Substitutions in a minibinder against a DUF6504 protein

The target is a bacterial DUF6504 domain-containing protein.

Target sequence: MAEFIDEEVDVHLAGEPGPPGAFIWRGTVYEIVEILEVRRVLDLRTAWWRRRHRDYYVVRTDSGETFELYHHRGPGKRYWVLYRKLGA

Starting minibinder: MSPADALRILLDQARDPYLGDLSRARMEFEERDGTFYLTIRTPNGITIRIRLTPRLILEIRVRPDHQ

Structure prediction before any mutation:
Amino acid sequence: MAEFIDEEVDVHLAGEPGPPGAFIWRGTVYEIVEILEVRRVLDLRTAWWRRRHRDYYVVRTDSGETFELYHHRGPGKRYWVLYRKLGA
Amino acid sequence: MSPADALRILLDQARDPYLGDLSRARMEFEERDGTFYLTIRTPNGITIRIRLTPRLILEIRVRPDHQ
């Protein structure tokens, strides 16, 4: 069962450029030990200047938990969201 | 959408630098139930699947080879 979180978080990249390496959620640092899946979803019916550019990452943390987060790259400001927590 | 148009769209997405260098990857194109797929398998064990649905939603999925 997924627990939806939908909160903006700070993400530290594993390199520059690079995949996410850690995120900070409610004051706790979660180290990403494995990236299980990366997705990019585009709606081609939307005009390019309005098209959301989001990269989704399914990650395992050092706590043994699995999360999905996304990087909103546009339109507008860039930010990361901790989208949901998945099973262990 | 014609299969030729779908393949062109999928191949354009495969050129995205986000996906890295795919010059040595093996590619397979298929259509199933109105959805078009380009499956890309890299020598280092990564599977990239790009699909385009009848509703024009494009999804790129990258994961280790084990389906």

All structures and binding outcomes here are computed predictions, not measurements.

Does Val62Ile in the binder leave binding intact? Prediction: no, it impairs binding. Val62, in the binder's fourth strand, forms a backbone hydrogen bond with target Val38. Isoleucine adds only a methylene group, yet the variant cannot be placed reliably on the target, and the contacts do not say why. The starting sequence remains the working design, which changes only when a variant improves on it.

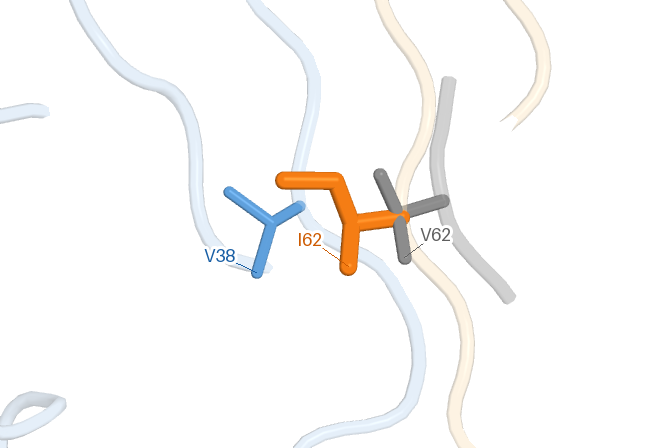
Val62Ile beside target Val38, with the old side chain gray, the new one orange and target residues blue. Only one of the repeated predictions is pictured each time, with dashes for its possible hydrogen bonds; a bond that most other predictions lack is treated as absent in the text.

If we introduced Thr53Asp + Val62Ile, should we expect the binder to improve? Prediction: no, expect a steep decline. Binder Thr53, in the third strand, has no lasting contact with the target, and the modelled complex is again uncertain. Since Val62Ile alone costs less, the aspartate seems to add harm, perhaps because it suits a strand less well than threonine.

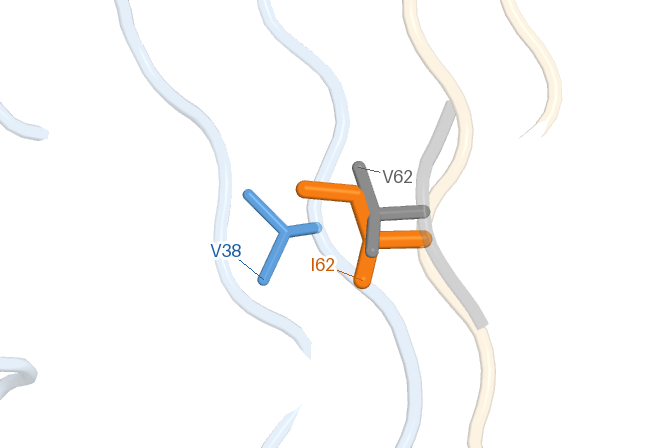
Val62Ile with target Val38.

What does Tyr18Ala + Leu56Val + Leu58Ala + Glu59Gln do to binding? Prediction: it weakens binding greatly. The binder's loop residue Tyr18 rests against target Val38 and Arg40. In the fourth strand, Leu56 lies against target Arg45, Leu58 against Leu42 and Leu44, and Glu59 forms a salt bridge with Arg39. The variant trims the nonpolar side chains and removes that charge, and no dependable binding mode emerges. The blame cannot be divided.

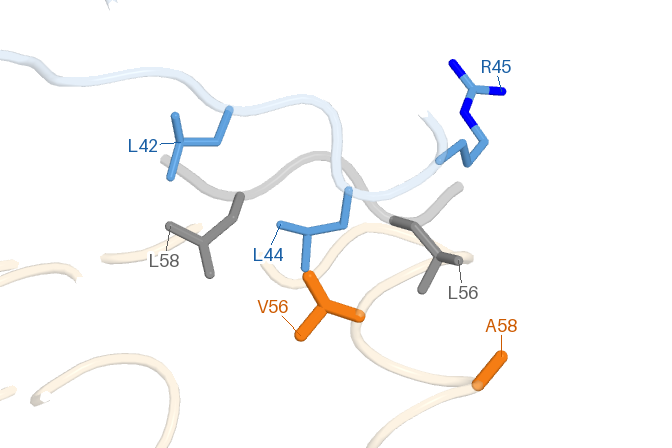
Leu56Val + Leu58Ala overlaid on the earlier design's pose, with target Leu42, Leu44 and Arg45.

Does Leu58Gln leave binding intact? Prediction: no, it severely impairs binding. Binder Leu58 pairs its backbone with target Leu42 and nestles its side chain against Leu42 and Leu44. With glutamine the placement becomes unreliable. The backbone could still make the same bond, so the likely problem is a polar amide against a hydrophobic patch.

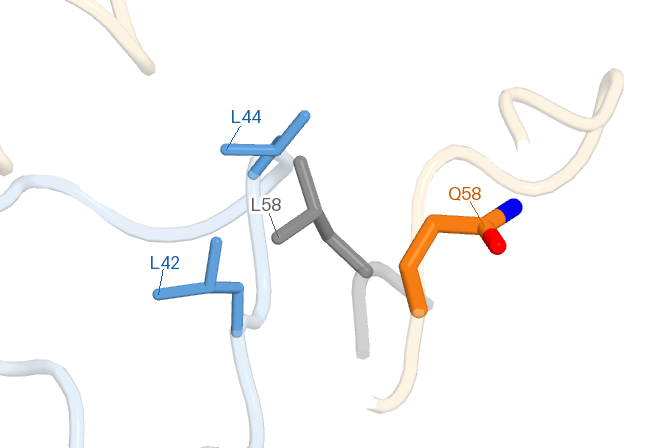
Leu58Gln with target Leu42 and Leu44.

If we introduced Pro3Asp + Glu28Arg + Thr42Val + Thr53Asp, should we expect the binder to improve? Prediction: no, expect a large decline. These binder residues lie in the first helix and the first, second and third strands, respectively. None touches the target consistently, so contacts cannot explain why the complex becomes uncertain. An effect on the binder's own fold is possible.

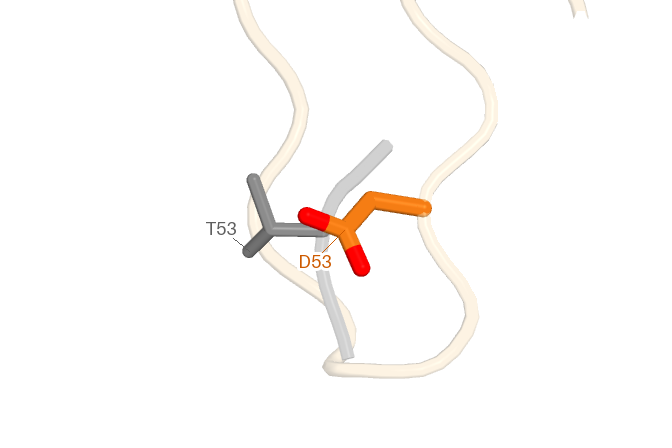
Thr53Asp, with no target residue near enough to draw.

What does Ile9Arg + Asp16Asn + Leu52Met + Ile60Ala do to binding? Prediction: it weakens binding sharply. Binder Ile9 in the helix and Leu52 in the third strand only graze target Leu44. Helix residue Asp16 forms a salt bridge with target Arg40, and Ile60 in the fourth strand both pairs with that arginine's backbone and lies against it. The variant has no convincing placement. Losing the charge and bulk around Arg40 may contribute, as may an arginine near nonpolar Leu44.

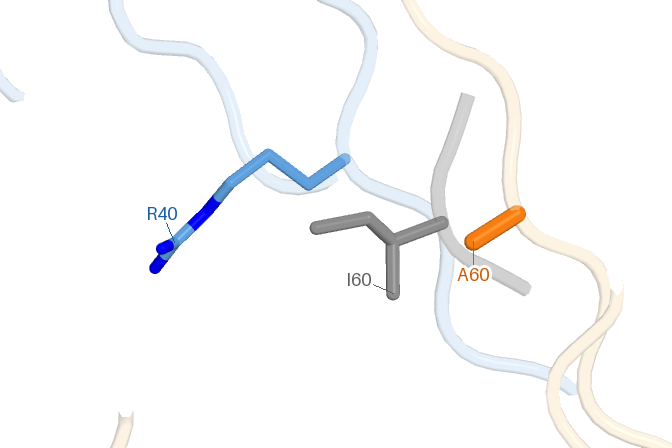
Ile60Ala overlaid on the earlier design's pose, with target Arg40.

Does Glu59Asp leave binding intact? Prediction: no, it badly impairs binding. Binder Glu59 lies across target Arg39 and Val41 and forms a salt bridge with the arginine. Aspartate keeps the charge on a shorter side chain, but in this sequence it yields no trustworthy complex, leaving no new contacts to explain the loss.

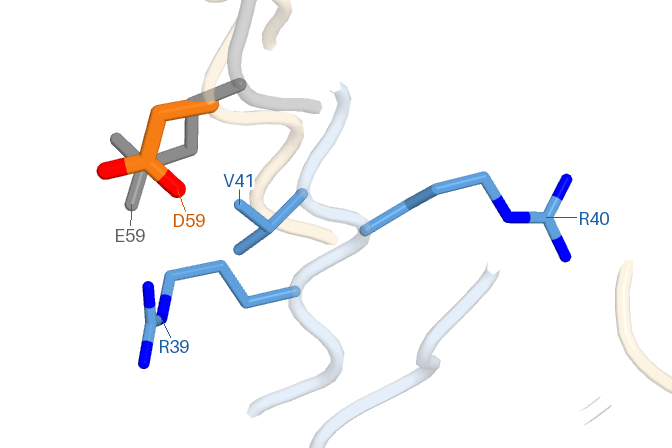
Glu59Asp with target Arg39, Arg40 and Val41.

If we introduced Gln13Glu + Asp16Glu + Pro17Leu + Glu59Asp, should we expect the binder to improve? Prediction: yes, improvement expected. In the binder's helix, Leu17 settles against target Val38 and Arg40, where proline made no steady contact. Position 13 still just brushes target Leu42, while position 16 trades its Arg40 salt bridge for a faint touch. Binder Tyr18 stops packing against target Arg40, and binder Arg61 against Glu37.

Asp59 keeps the salt bridge to target Arg39, so aspartate can reach it. Because that substitution fares poorly alone, the helix changes appear to make the difference. Leucine covering valine and the aliphatic stem of arginine is a plausible source, though it is not tested separately. This variant becomes the working design.

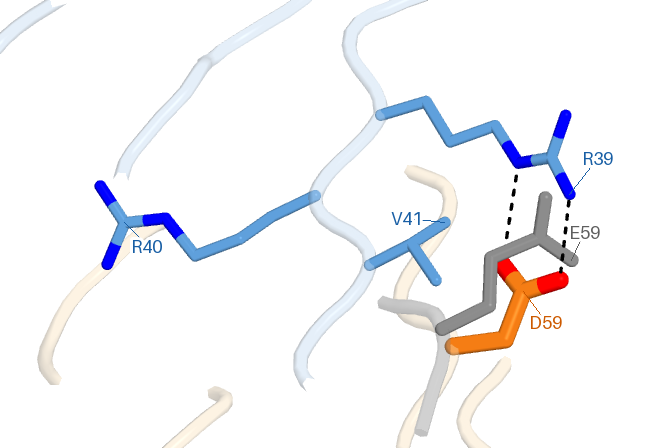
Glu59Asp beside target Arg39, Arg40 and Val41.

What does Val62Ile do to binding in this working design? Prediction: it strengthens binding. Ile62 retains the backbone bond to target Val38 and adds side-chain packing against it. Binder Leu19 also gains contact with target Gly18, Asp59 with Val41, and Pro64 with Leu36. The same substitution is unfavorable in the starting sequence, so its value depends on context, perhaps on Leu17 now sharing the Val38 surface. Ile62 is carried forward.

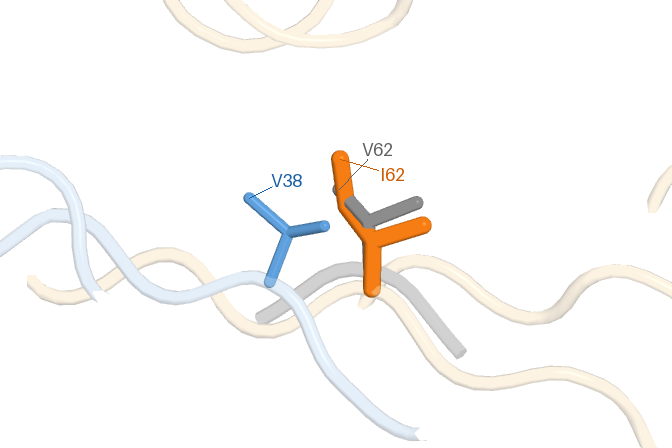
Val62Ile beside target Val38.

Does Glu13Lys + Arg61Leu leave binding intact? Prediction: no, it strongly impairs binding. Binder Glu13 lightly touches target Arg40 and Leu42, while Arg61, in the fourth strand, lies against target Arg39 despite their like charges. The variant's position on the target is unresolved. Lysine may be repelled by Arg40, and leucine may suit the charged surroundings of Arg39 poorly, but the effects are not separated.

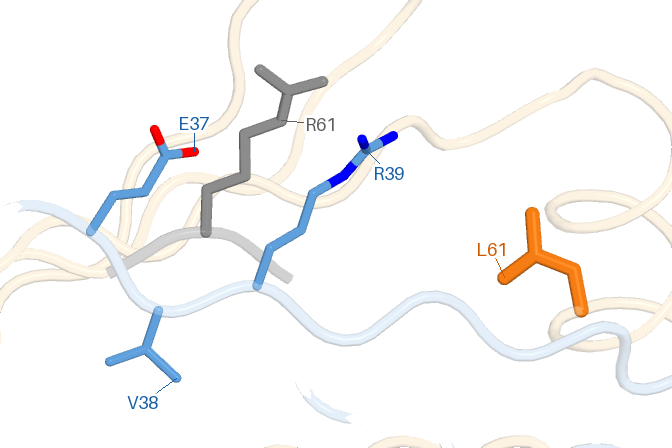
Arg61Leu overlaid on the earlier design's pose, with target Glu37, Val38 and Arg39.

If we introduced Ile57Met + Ile60Leu, should we expect the binder to improve? Prediction: no, expect a major decline. Binder Ile57 rests on target Asp43, and Ile60 pairs with and packs against Arg40. The replacements are still hydrophobic, yet no reliable complex forms. Both lack isoleucine's beta branch, which favors strand geometry and may help hold the fourth strand in shape.

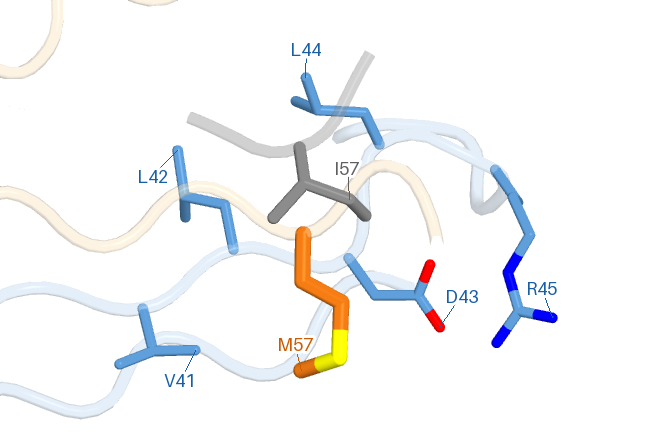
Ile57Met with target Val41, Leu42, Asp43, Leu44 and Arg45.

What does Leu10Met + Arg55Gln do to binding? Prediction: it strengthens binding. Binder Arg55, in the loop before the fourth strand, makes a hydrogen bond involving the backbone with target Arg45, but also brings positive charge close to it. Glutamine keeps the bond without the repulsion, a likely benefit, although Met10 in the helix could help without contacting the target. Binder Glu13 now packs against target Leu42, while Ile60 loses its packing with Arg40 and binder Arg51 approaches the like-charged Arg39. Both substitutions join the working design.

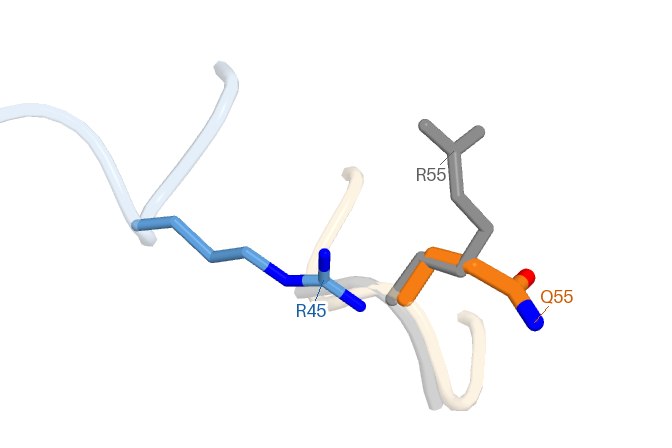
Arg55Gln with target Arg45.

Does Glu13Gln + Arg61Tyr leave binding intact? Prediction: no, it impairs binding. Binder Gln13 stays against target Leu42 and gains a hydrogen bond to Arg40. Tyr61 still lies on target Arg39 but cannot make the salt bridge with Glu37 that Arg61 has in the working design. Binder Leu17 gains contact with target Asp55, while Leu58 loses its packing with Leu42. The lost bridge and packing may outweigh the gains.

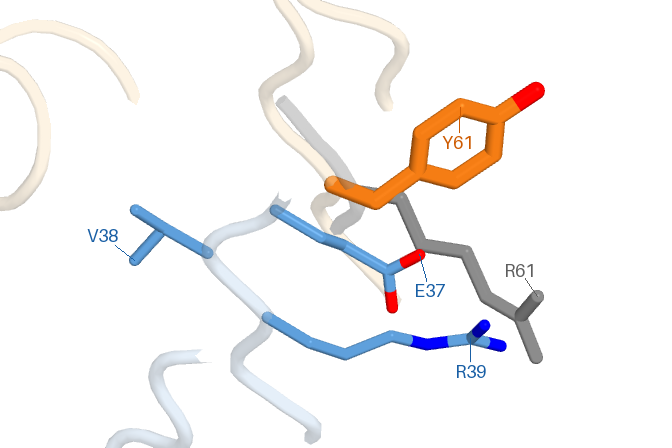
Arg61Tyr with target Glu37, Val38 and Arg39.

If we introduced Gln55Val + Ile62Glu, should we expect the binder to improve? Prediction: no, expect a steep decline. Binder Gln55 bonds to target Arg45 at one end of the paired strands, and Ile62 covers Val38 at the other. The variant has no dependable placement. Glutamate is probably a poor partner for nonpolar Val38, and valine may strain the loop.

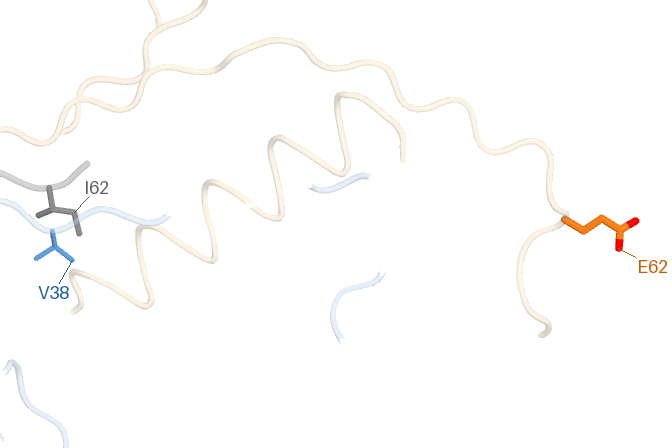
Ile62Glu overlaid on the earlier design's pose, with target Val38.

What does Leu58Asp do to binding? Prediction: it weakens binding greatly. Binder Leu58's packing against target Leu42 and Leu44 gives way to an uncertain complex. Burying a carboxylate against leucines is costly, and together with Leu58Gln this suggests that the position needs a hydrophobic side chain.

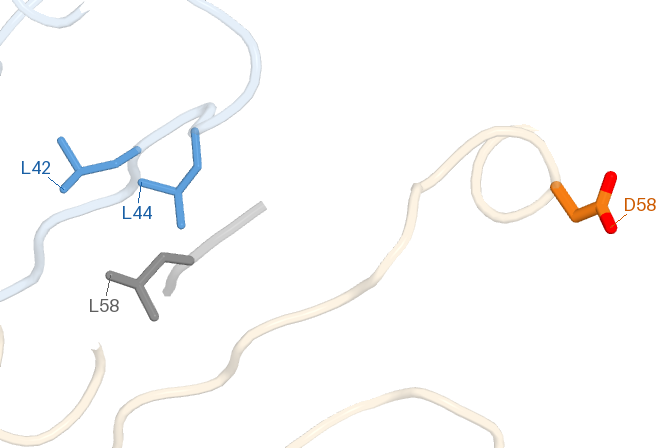
Leu58Asp overlaid on the earlier design's pose, with target Leu42 and Leu44.

Does Arg15Lys + Leu17His + Gln55Arg + Ile62Val leave binding intact? Prediction: no, it severely impairs binding. Binder position 15 has no steady target contact either way. His17 retains target Val38 but loses Arg40, and Arg55 keeps the bond to Arg45. Val62 keeps its backbone pairing but no longer packs against Val38. Binder Pro64 also leaves target Leu36, although Ile60 regains its packing with Arg40. Thinner nonpolar cover around Val38 is a plausible cause.

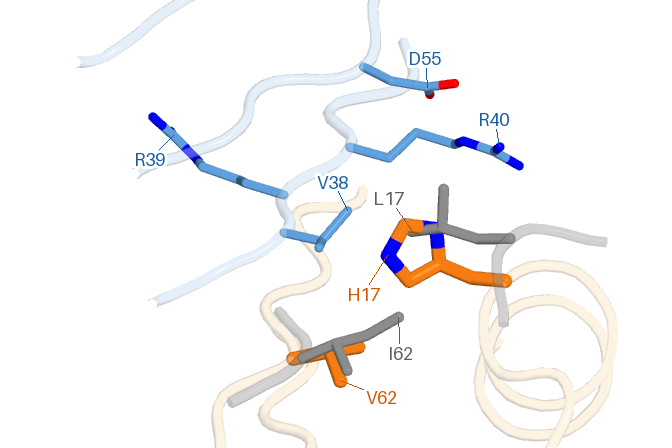
Ile62Val + Leu17His with target Val38, Arg39, Arg40 and Asp55.

If we introduced Glu16Lys + Leu17Glu + Leu56Met + Ile62Thr, should we expect the binder to improve? Prediction: no, expect a large decline. Binder Leu17 and Ile62, which both cover target Val38, become polar. Position 16, just touching target Arg40, turns positive, and Leu56, which pairs with Leu44 and lies against Arg45, becomes more flexible. Any of these could contribute to the lack of a credible placement.

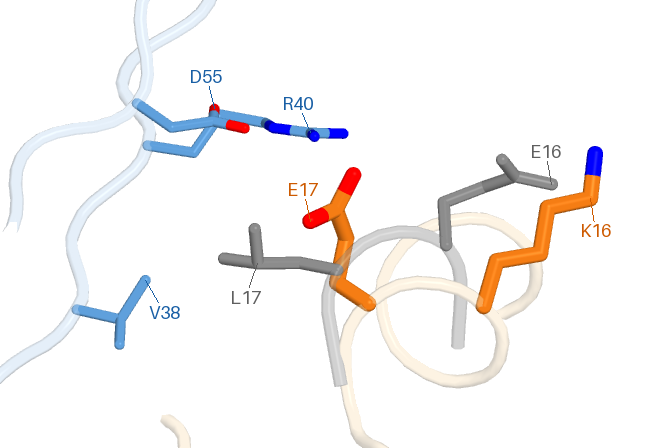
Leu17Glu + Glu16Lys overlaid on the earlier design's pose, with target Val38, Arg40 and Asp55.

What does Ile57Arg + Asp59Tyr do to binding? Prediction: it weakens binding. Binder Ile57 packs against target Asp43, whereas Arg57 only skims Leu42 and Asp43, forming no salt bridge despite the opposite charge. Tyr59 keeps the contact with target Val41 but gives up the bridge to Arg39. These losses seem to outweigh the movement of binder Arg51 and Arg61 away from Arg39's charge.

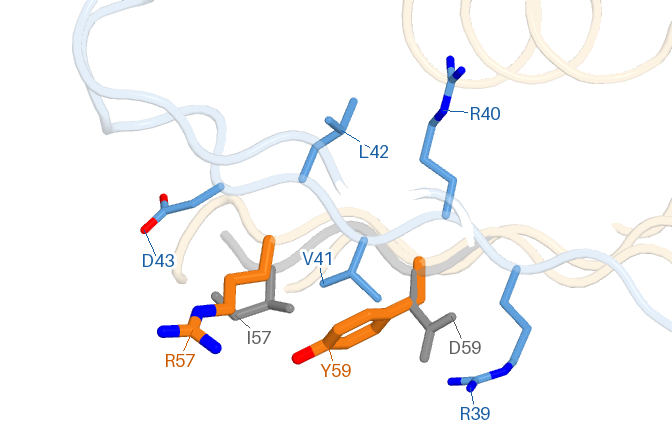
Asp59Tyr + Ile57Arg with target Arg39, Arg40, Val41, Leu42 and Asp43.

Does Glu13Asp + Glu16Lys + Arg61His + Arg63Glu leave binding intact? Prediction: no, it badly impairs binding. Binder Arg61 and Arg63, both in the fourth strand, form salt bridges with target Glu37. His61 has only glancing contacts with target Glu37, Val38 and Arg39, and Glu63 only with Leu36. In the helix, the shorter Asp13 loosens its hold on target Leu42, and Lys16 remains at the fringe of Arg40. Leaving Glu37 without a positive partner probably contributes.

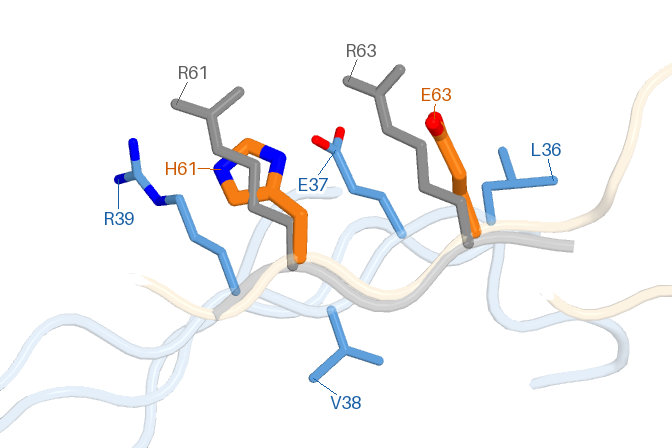
Arg61His + Arg63Glu with target Leu36, Glu37, Val38 and Arg39.

The best design overall carries Leu10Met + Gln13Glu + Asp16Glu + Pro17Leu + Arg55Gln + Glu59Asp + Val62Ile. It is predicted to bind far better than the start, with a confidently modelled interface.

Final minibinder: MSPADALRIMLDEARELYLGDLSRARMEFEERDGTFYLTIRTPNGITIRIRLTPQLILDIRIRPDHQ

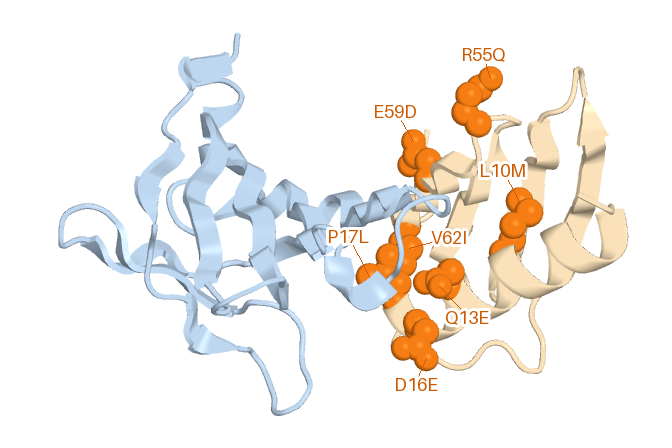
The whole final complex, with the target pale blue, the binder pale orange and side chains that differ from the start as orange spheres.

For this target, the predictions favor a binder strand whose positions 56, 58, 60 and 62 pair by backbone hydrogen bonds with target Leu44, Leu42, Arg40 and Val38, respectively. The clearest side-chain preference is leucine at binder position 58, against target Leu42 and Leu44. Leu17 and Ile62 together cover target Val38, and the best design keeps Leu56 against target Arg45 and isoleucines at 57 and 60. Charges are best matched locally: an acid at binder 59 for target Arg39, arginines at 61 and 63 for Glu37, and neutral glutamine at 55 beside Arg45.

The predictions argue against polar side chains at binder 58 and, less directly, at 17 and 62, as well as lysines near target Arg40 and aspartate at binder 53. Most of these preferences come from combined substitutions, and even conservative changes at 59 and 62 depend on the surrounding sequence, so each needs checking in the design that will carry it.